# Replacements in a nanobody against a Bacillales thioredoxin domain-containing protein

The target is a thioredoxin domain-containing protein from Bacillales.

Target sequence: MKQLKWLVLLVMIPLLAACGGEEIETNMSETVQDFSYTNQAKETVSLGDYEGQWWVADFIFTNCNTVCPPMTSNMAKVQQAAKEKELDIQFVSFSVDPENDTPNKLKEFGDQHGADYNNWSFLTGYEFQEIKEFGMKSFKTLIDDIENNDQMLHQTSFYLVNPQGKVVKKYNGIQQEQVELLISDIEQIQ

Starting nanobody, numbered sequentially rather than by an antibody scheme: QLQLVESGGGLVQPGGSLRLSCEASGFTVSSYAMGWYRQAPGKQRELVAFIQPSGSTYYADSVKGRFTISRDNAKNTVYLQMNSLRPEDTAIYYCAKLDISDTGGVFVIGFYWGKGTPVTVSS

The two are predicted to dock like this:
């Protein structure tokens, strides 16, 4: 009688541990590929700098006047909410127009949107072909050639990445309900 | 057939006001994100404001405090109230339906554009 109750508890304990890997609902499982890129302060930033940390990623370019302004404004709201709630989270914005988006242009872009660079890096310092392949392999994102046609894919995703470099969830960065969900998920993973 | 018909543009003096209307047919405006965009001569089309199905709004910094986006669901119409108009607000103003889809790895937006209504702010 007592030994059977103890055995049931032991079985339940391993099952609970196996189910407790993620505290939030997830919809992705891609692994971020290794990278070493240049930020808005002309510093090298690599994947290793984020090991053991949660981070939010997006893909932007400074000449985007249709979706990037509301996306980046919303990312700044997430950053501000995390700061006010003392949440531990990093932010990374990858340029998809690295030829035109120099570190100085990215600094100006971040300044325009109120970015706090203590925990937000804007990255460049690679070729367009590299970020296209990186985005596909790491995030399953689609990056079209901006300069070759007017049919640029209007992507709006924010991606939550766990401390092991796994992309666990994507959010629509221009939908308020999705931005609030991201803030709530950041709170829950603490 | 989806259709967006903008109206209410025209010539106005600096400091004046205009109300733009976007009447939609073939879909329900309250079910989609709806936006106003503008394009000045020689410039790229840029976001002015949008309104989400939830009623949440976004405004470009250049128009914040001066412009108000709203909708009337009974008339299936989206409005842009433009106050304190400036010469730099001169543009063709476009209504847009924003179609959001999930391609499995990324959220993307398609735009369905109206024909546009011209606004000129000049002495």
């Amino acid at each position: 009688m007592k030994q059977l109750k103890w055995l049931v508890l032991l079985v339940m304990i391993p099952l609970l541990a196996a189910c407790g890997g993620e505290e939030i609902e997830t919809n992705m499982s891609e692994t971020v590929q290794d990278f070493s890129y240049t930020n808005q302060a002309k510093e090298t930033v690599s994947l290793g700098d984020y090991e053991g940390q949660w981070w939010v990623a997006d893909f932007i370019f400074t000449n985007c006047n249709t979706v990037c302004p509301p996306m980046t404004s919303n990312m700044a709201k997430v950053q501000q909410a995390a700061k006010e709630k003392e949440l531990d989270i990093q932010f990374v914005s990858f340029s998809v127009d690295p030829e035109n988006d120099t570190p100085n242009k990215l600094k100006e872009f971040g300044d325009q949107h109120g970015a706090d660079y203590n925990n937000w890096s804007f990255l460049t310092g690679y070729e367009f072909q590299e970020i296209k392949e990186f985005g596909m392999k790491s995030f399953k994102t689609l990056i079209d050639d901006i300069e070759n046609n007017d049919q640029m894919l209007h992507q709006t995703s924010f991606y939550l990445v766990n401390p092991q470099g796994k992309v666990v969830k994507k959010y629509n960065g221009i939908q308020q309900e999705q931005v609030e969900l991201l803030i709530s998920d950041i709170e829950q993973i603490q | 057939q989806l259709q967006l018909v903008e109206s209410g543009g025209g010539l106005v003096q600096p400091g004046g006001s205009l109300r733009l209307s976007c009447e939609a047919s073939g879909f329900t405006v309250s079910s989609y994100a709806m936006g106003w965009y503008r394009q000045a001569p020689g410039k790229q089309r840029e976001l002015v404001a949008f309104i989400q199905p939830s009623g949440s709004t976004y405004y470009a910094d250049s128009v914040k405090g001066r412009f108000t986006i709203s909708r009337d669901n009974a008339k299936n119409t989206v409005y842009l109230q433009m106050n304190s108009l400036r010469p730099e607000d001169t543009a063709i103003y476009y209504c847009a339906k924003l179609d959001i889809s999930d391609t499995g790895g990324v959220f993307v937006i398609g735009f369905y554009w109206g024909k546009g209504t011209p606004v000129t702010v000049s002495s």

Every structure and effect described here is a computed prediction, not a measurement.

## Mutant 1: F107Y

F107Y is a large predicted loss for binding. In the starting design, our first parent, F107 of the binder's CDR3 loop rests against target K170, Y171 and N172, while its backbone hydrogen-bonds to target T156 and S157. With tyrosine here, the binder cannot be placed reliably on the target.

Tyrosine differs only by a hydroxyl at the tip of the ring. A reasonable inference is that the site has no room for that group, or buries it without a hydrogen-bonding partner. The parent keeps F107.

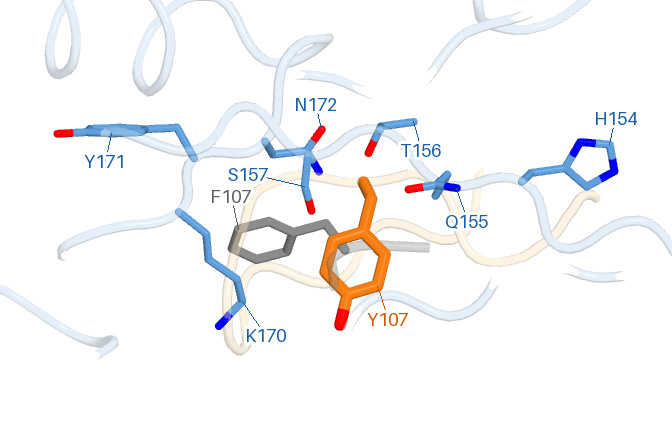
F107Y laid onto the parent's pose, with the old side chain in gray, the new one in orange, and target residues including K170, Y171 and N172 in blue. Each close-up shows one of several predicted models, with close polar atoms joined by dashes; the text counts only contacts that most of the models share.

## Mutant 2: F111M

Following F111M, the binder is predicted to bind much more weakly. F111, further along CDR3, lies against target T66 and H154, bridging stretches that are far apart in the target's sequence. The mutant yields no trustworthy complex.

Methionine is also hydrophobic, but it is a flexible chain where phenylalanine offers a rigid, flat face. That suggests shape matters here as well as greasiness. F111 stays.

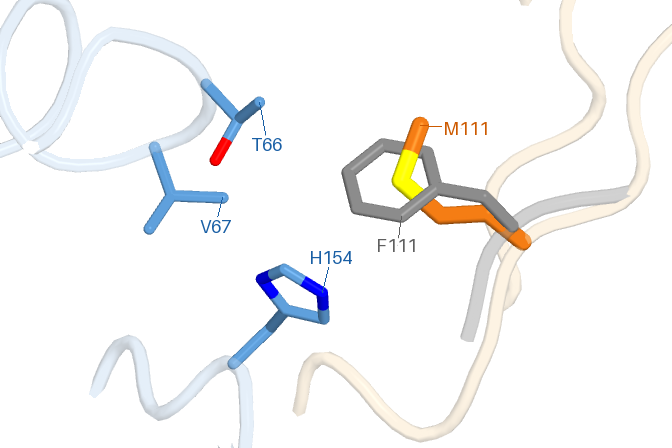
F111M laid onto the parent's pose, beside target T66, V67 and H154.

## Mutant 3: Y58M

Consider Y58M, which is expected to worsen binding sharply. Y58 in the binder's CDR2 sits against target P70, and with methionine in its place the binding mode becomes uncertain.

Aromatic rings often stack well on proline, whose ring hydrogens interact favorably with the aromatic face. Methionine probably cannot reproduce that fit, and the replacement is dropped.

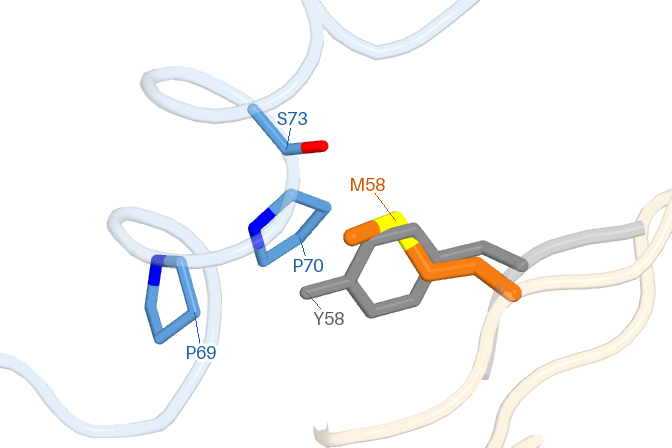
Y58M with target P69, P70 and S73.

## Mutant 4: V106K

The binder carrying V106K roughly matches the parent in predicted binding. V106 in CDR3 touches target T141, L142 and Q155. Lysine keeps those contacts and adds a hydrogen bond to the backbone of L142.

The hydrocarbon stem of lysine can plausibly stand in for valine. The extra bond brings no clear benefit, perhaps because the charged tip must give up water to form it. The parent keeps V106.

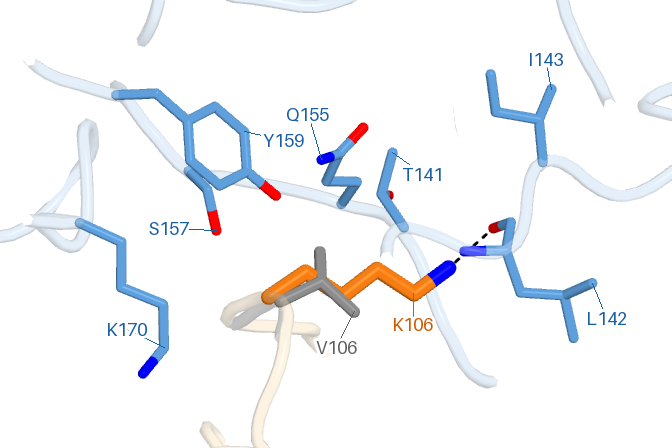
V106K among target residues including T141, L142 and Q155.

## Mutant 5: I109V

Here's what I109V does to the binder: it raises predicted affinity. I109 in CDR3 presses against target V67, H154, T156 and I174, and its backbone hydrogen-bonds to that of H154. Valine, shorter by one carbon, keeps the backbone bond but loses the packing. Next door, binder V108 gains contact with target Q155.

Less packing does not readily explain an improvement. One possibility is that isoleucine crowds the site and valine lets the loop settle. The I109V mutant becomes the parent.

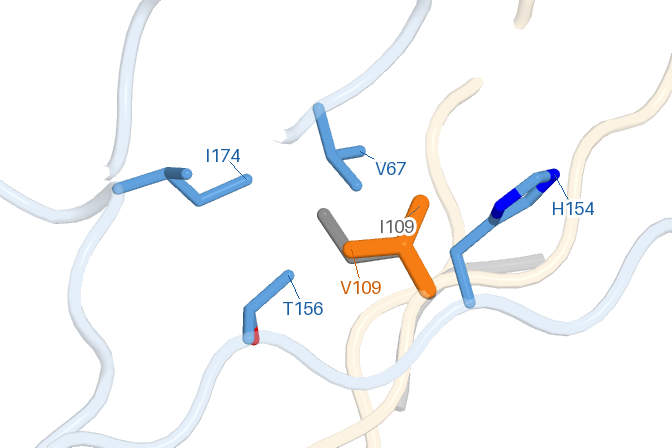
I109V with target V67, H154, T156 and I174.

## Mutant 6: G105K

G105K is a heavy loss for modelled binding. The backbone of G105 in CDR3 hydrogen-bonds to target Y159, whereas the lysine mutant has no dependable bound structure.

Having no side chain, glycine fits tight spaces and adopts backbone angles that other residues find costly. Lysine may collide with the target or distort the loop; we cannot tell which. G105 stays.

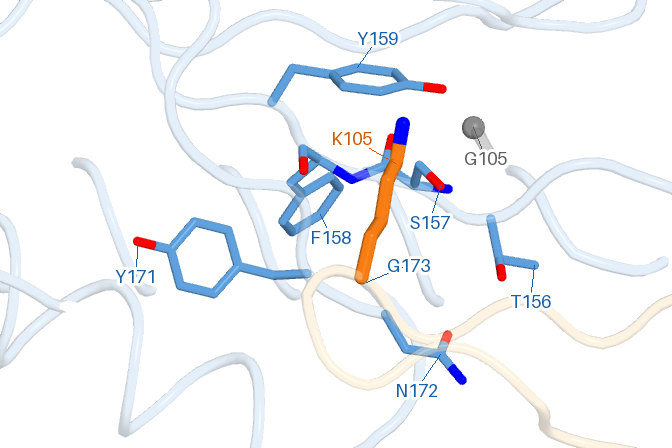
G105K laid onto the parent's pose, near target residues including S157, Y159 and Y171.

## Mutant 7: Y58W

Following Y58W, the binder is expected to hold the target far more weakly. The parent's CDR2 tyrosine lies on target P70, but no convincing arrangement emerges with tryptophan.

Since tryptophan is aromatic too, aromaticity alone seems insufficient. Taken with Y58M, this suggests a site suited to a flat ring about the size of tyrosine's. The parent is unchanged.

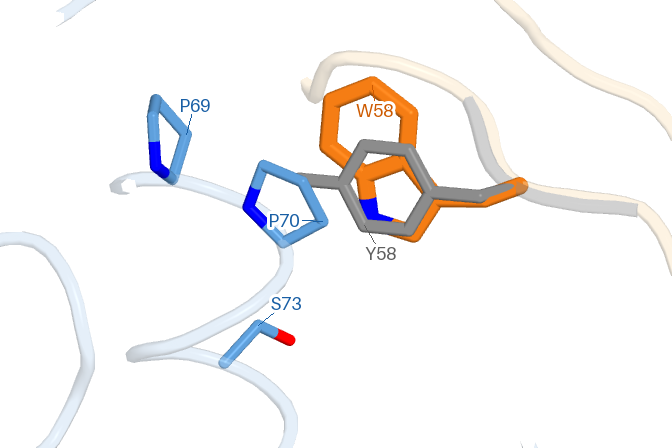
Y58W laid onto the parent's pose, beside target P69, P70 and S73.

## Mutant 8: G110S

Consider G110S, which improves binding in the prediction. G110 in CDR3 only grazes target M152 and L153, and serine just brushes M152. Elsewhere in the loop, binder V106 picks up contact with target L142, while binder V108 loses contact with target Q155.

These small shifts do not account for the gain. Serine is less flexible than glycine and might steady the loop in its bound shape. G110S is carried forward alongside I109V.

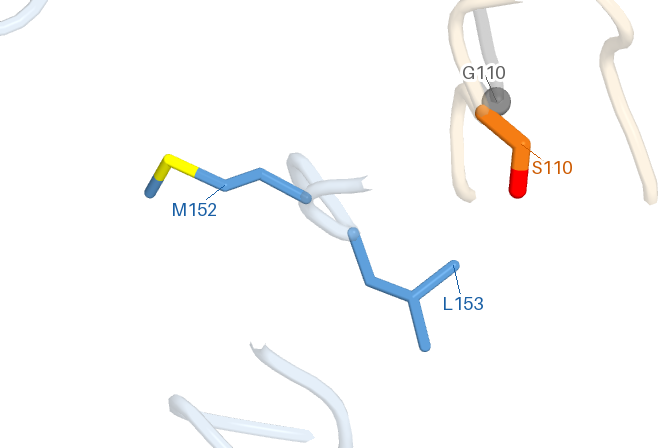
G110S with target M152 and L153.

## Mutant 9: V108L

Next is the binder carrying V108L, whose computed binding is about level with the parent's. In this parent, V108 of CDR3 leans on target L153. Leucine meets target Q155 instead, and binder V106 loses its contact with target L142.

The longer hydrophobic side chain appears to rearrange the packing without improving it. The parent keeps V108.

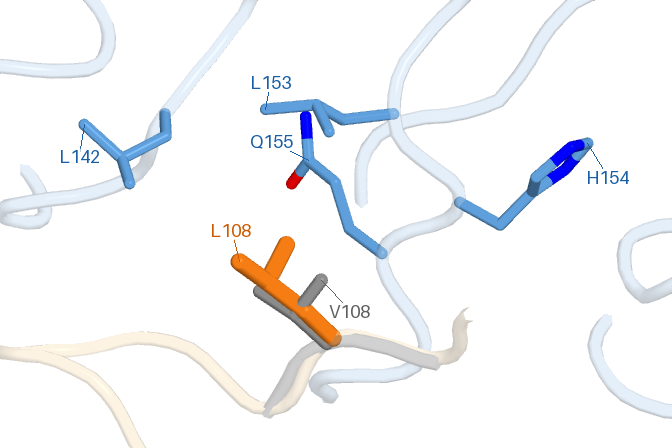
V108L with target L142, L153, H154 and Q155.

## Mutant 10: F111L

F111L lowers the binder's predicted affinity. Leucine at this CDR3 position preserves the contact with target T66 but gives up H154. It instead touches target M152 and forms a backbone-to-backbone hydrogen bond with it.

The new contacts apparently do not make up for a phenyl ring against histidine. Leucine costs less than methionine did in an earlier parent, perhaps because its branched shape fills the space better. F111 is retained.

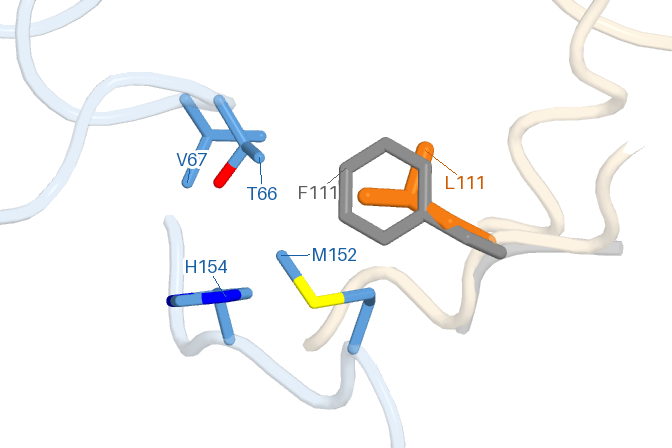
F111L with target T66, V67, M152 and H154.

## Mutant 11: F111T

F111T is a severe loss for predicted binding. Like leucine, threonine touches target M152 and bonds to its backbone, but it loses the packing on both T66 and H154.

A small, polar side chain probably cannot span the surface that phenylalanine covers. Because both mutants make the M152 bond, their different outcomes point to the side chain. The parent again keeps F111.

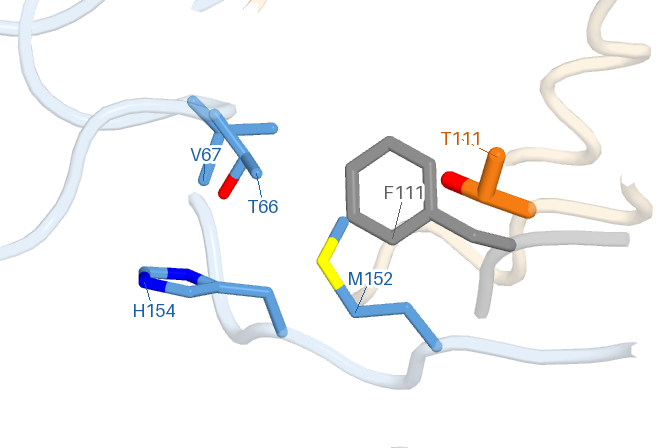
F111T with target T66, V67, M152 and H154.

## Mutant 12: Q52E

Following Q52E, the binder is predicted to bind more strongly. Q52 in CDR2 rests on target Q175 and hydrogen-bonds to the backbone of target I174. Glutamate lies against both Q175 and Q176, and its hydrogen bond goes to the backbone of Q176.

The two side chains are nearly the same shape, but glutamine can donate and accept hydrogen bonds, whereas charged glutamate is a strong acceptor. Target Q176 lies at the start of a helical stretch, where exposed backbone NH groups often welcome a negative charge, which may explain the gain. Q52E joins the parent.

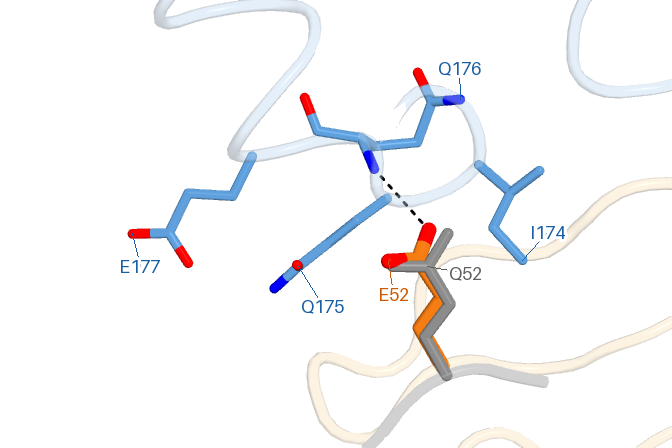
Q52E with target I174, Q175, Q176 and E177.

## Mutant 13: E52M, Y58I and F107S

Consider E52M, Y58I and F107S together, which greatly worsen modelled binding. In the parent's CDR2, E52 engages target Q175 and Q176, and Y58 covers target P70. In CDR3, F107 lies along target K170, Y171 and N172. The triple mutant cannot be positioned with any certainty.

It removes a charged hydrogen-bond acceptor and both aromatic rings at once. Any of these changes could hurt, so the blame cannot be assigned to one. None is kept.

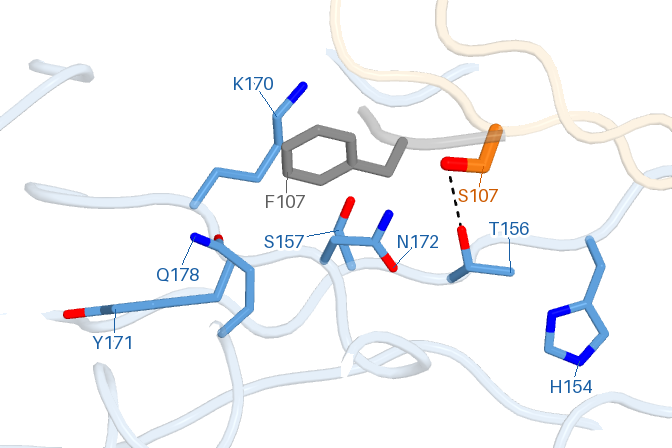
F107S from the triple mutant, with target residues including T156, K170, Y171 and N172.

## Mutant 14: V109N

The binder carrying V109N falls far short of the parent in predicted binding. V109 in CDR3 pairs its backbone with that of target H154, and the asparagine mutant gives no reliable complex.

Asparagine could in principle make the same bond, so the side chain is the likely cause. Valine and isoleucine are hydrophobic, branch close to the backbone and favor an extended chain. Polar asparagine may suit neither that conformation nor the surface near target V67 and I174. V109 stays.

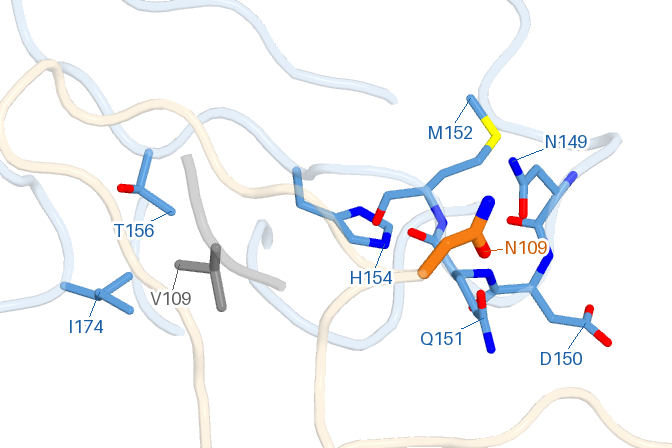
V109N laid onto the parent's pose, with target residues including M152, H154, T156 and I174.

## Mutant 15: G104P, V106G and V108L

Here's what G104P, V106G and V108L do together: they raise the expected affinity. All are in CDR3. G104 hardly reaches target K170, and proline only skims K170 and M28. V106 packs against target L142 and Q155, while glycine makes just glancing contact with S157, Y159 and K170. V108 touches target L153 and Q155 in this parent, and leucine retains Q155. Nearby, the backbone of binder T103 gains a hydrogen bond to target K170, and binder V109 gains packing on target T156.

Proline restricts a backbone and glycine frees it, so the combination may reshape the loop for a closer fit. V108L alone was neutral in an earlier parent, but no individual replacement can be credited here. All three are carried forward.

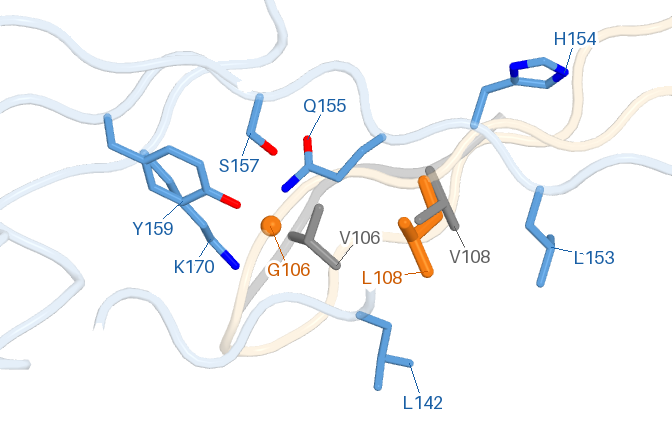
V106G and V108L with target residues including L142, L153, Q155, Y159 and K170.

## Mutant 16: Y58F

Y58F is predicted to be about neutral for binding. Phenylalanine preserves this CDR2 position's contact with target P70 and also touches target S73.

The tyrosine hydroxyl therefore seems dispensable. Read alongside the methionine and tryptophan mutants, the result suggests that the six-membered aromatic ring is what counts. The parent keeps Y58.

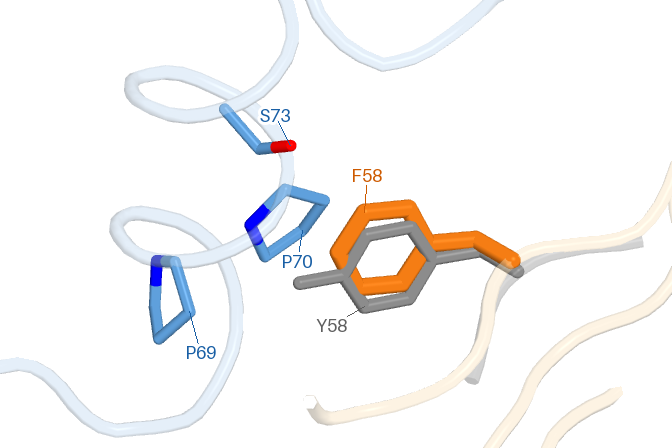
Y58F with target P69, P70 and S73.

## The resulting design

The best design in the series is mutant 15, which differs from the start by Q52E, G104P, V106G, V108L, I109V and G110S. Its predicted binding is far better than the starting nanobody's, and its interface is modelled with confidence.

Final sequence: QLQLVESGGGLVQPGGSLRLSCEASGFTVSSYAMGWYRQAPGKQRELVAFIEPSGSTYYADSVKGRFTISRDNAKNTVYLQMNSLRPEDTAIYYCAKLDISDTPGGFLVSFYWGKGTPVTVSS

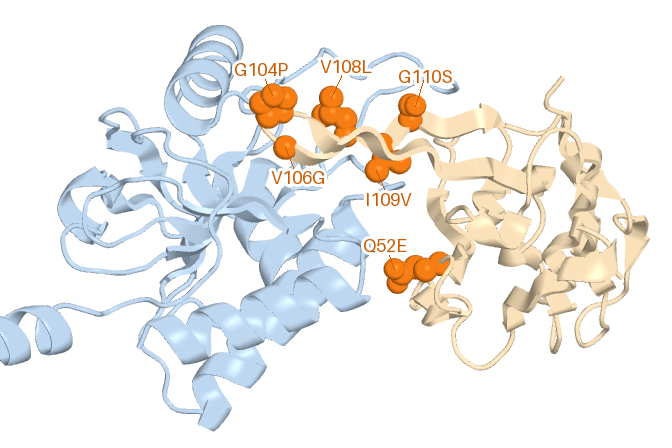
The whole final complex, with the target in pale blue, the binder in pale orange, and side chains that differ from the start as orange spheres.

## What this target wants from a binder

The predictions favor a CDR3 that pairs its backbone with the target's, binder F107 with target T156 and binder V109 with target H154. They favor phenylalanine at binder position 107, against target K170, Y171 and N172, and again at 111, against target T66 and H154. Between these rings, position 109 does best with a compact hydrophobic valine, and serine is preferred to glycine at 110. Earlier in the loop, glycine suits position 105, while D102 forms a salt bridge with target K170, though it was never varied. Binder positions 106 and 108 are more forgiving, and P104, G106 and L108 are favored as a set.

In CDR2, the predictions favor tyrosine or phenylalanine at 58, over target P70, and glutamate at 52, by the backbone of target Q176. Binder framework residues Y37, Q44 and L47 meet the target around N65 and T66, but their preferences are untested.

The replacements to avoid, by these predictions, are a hydroxyl on the ring at 107, a non-aromatic residue at 111, methionine or tryptophan at 58, lysine at 105 and polar asparagine at 109. At the aromatic positions especially, similar chemistry is no guarantee, and the side chain appears to need the right size and shape as well.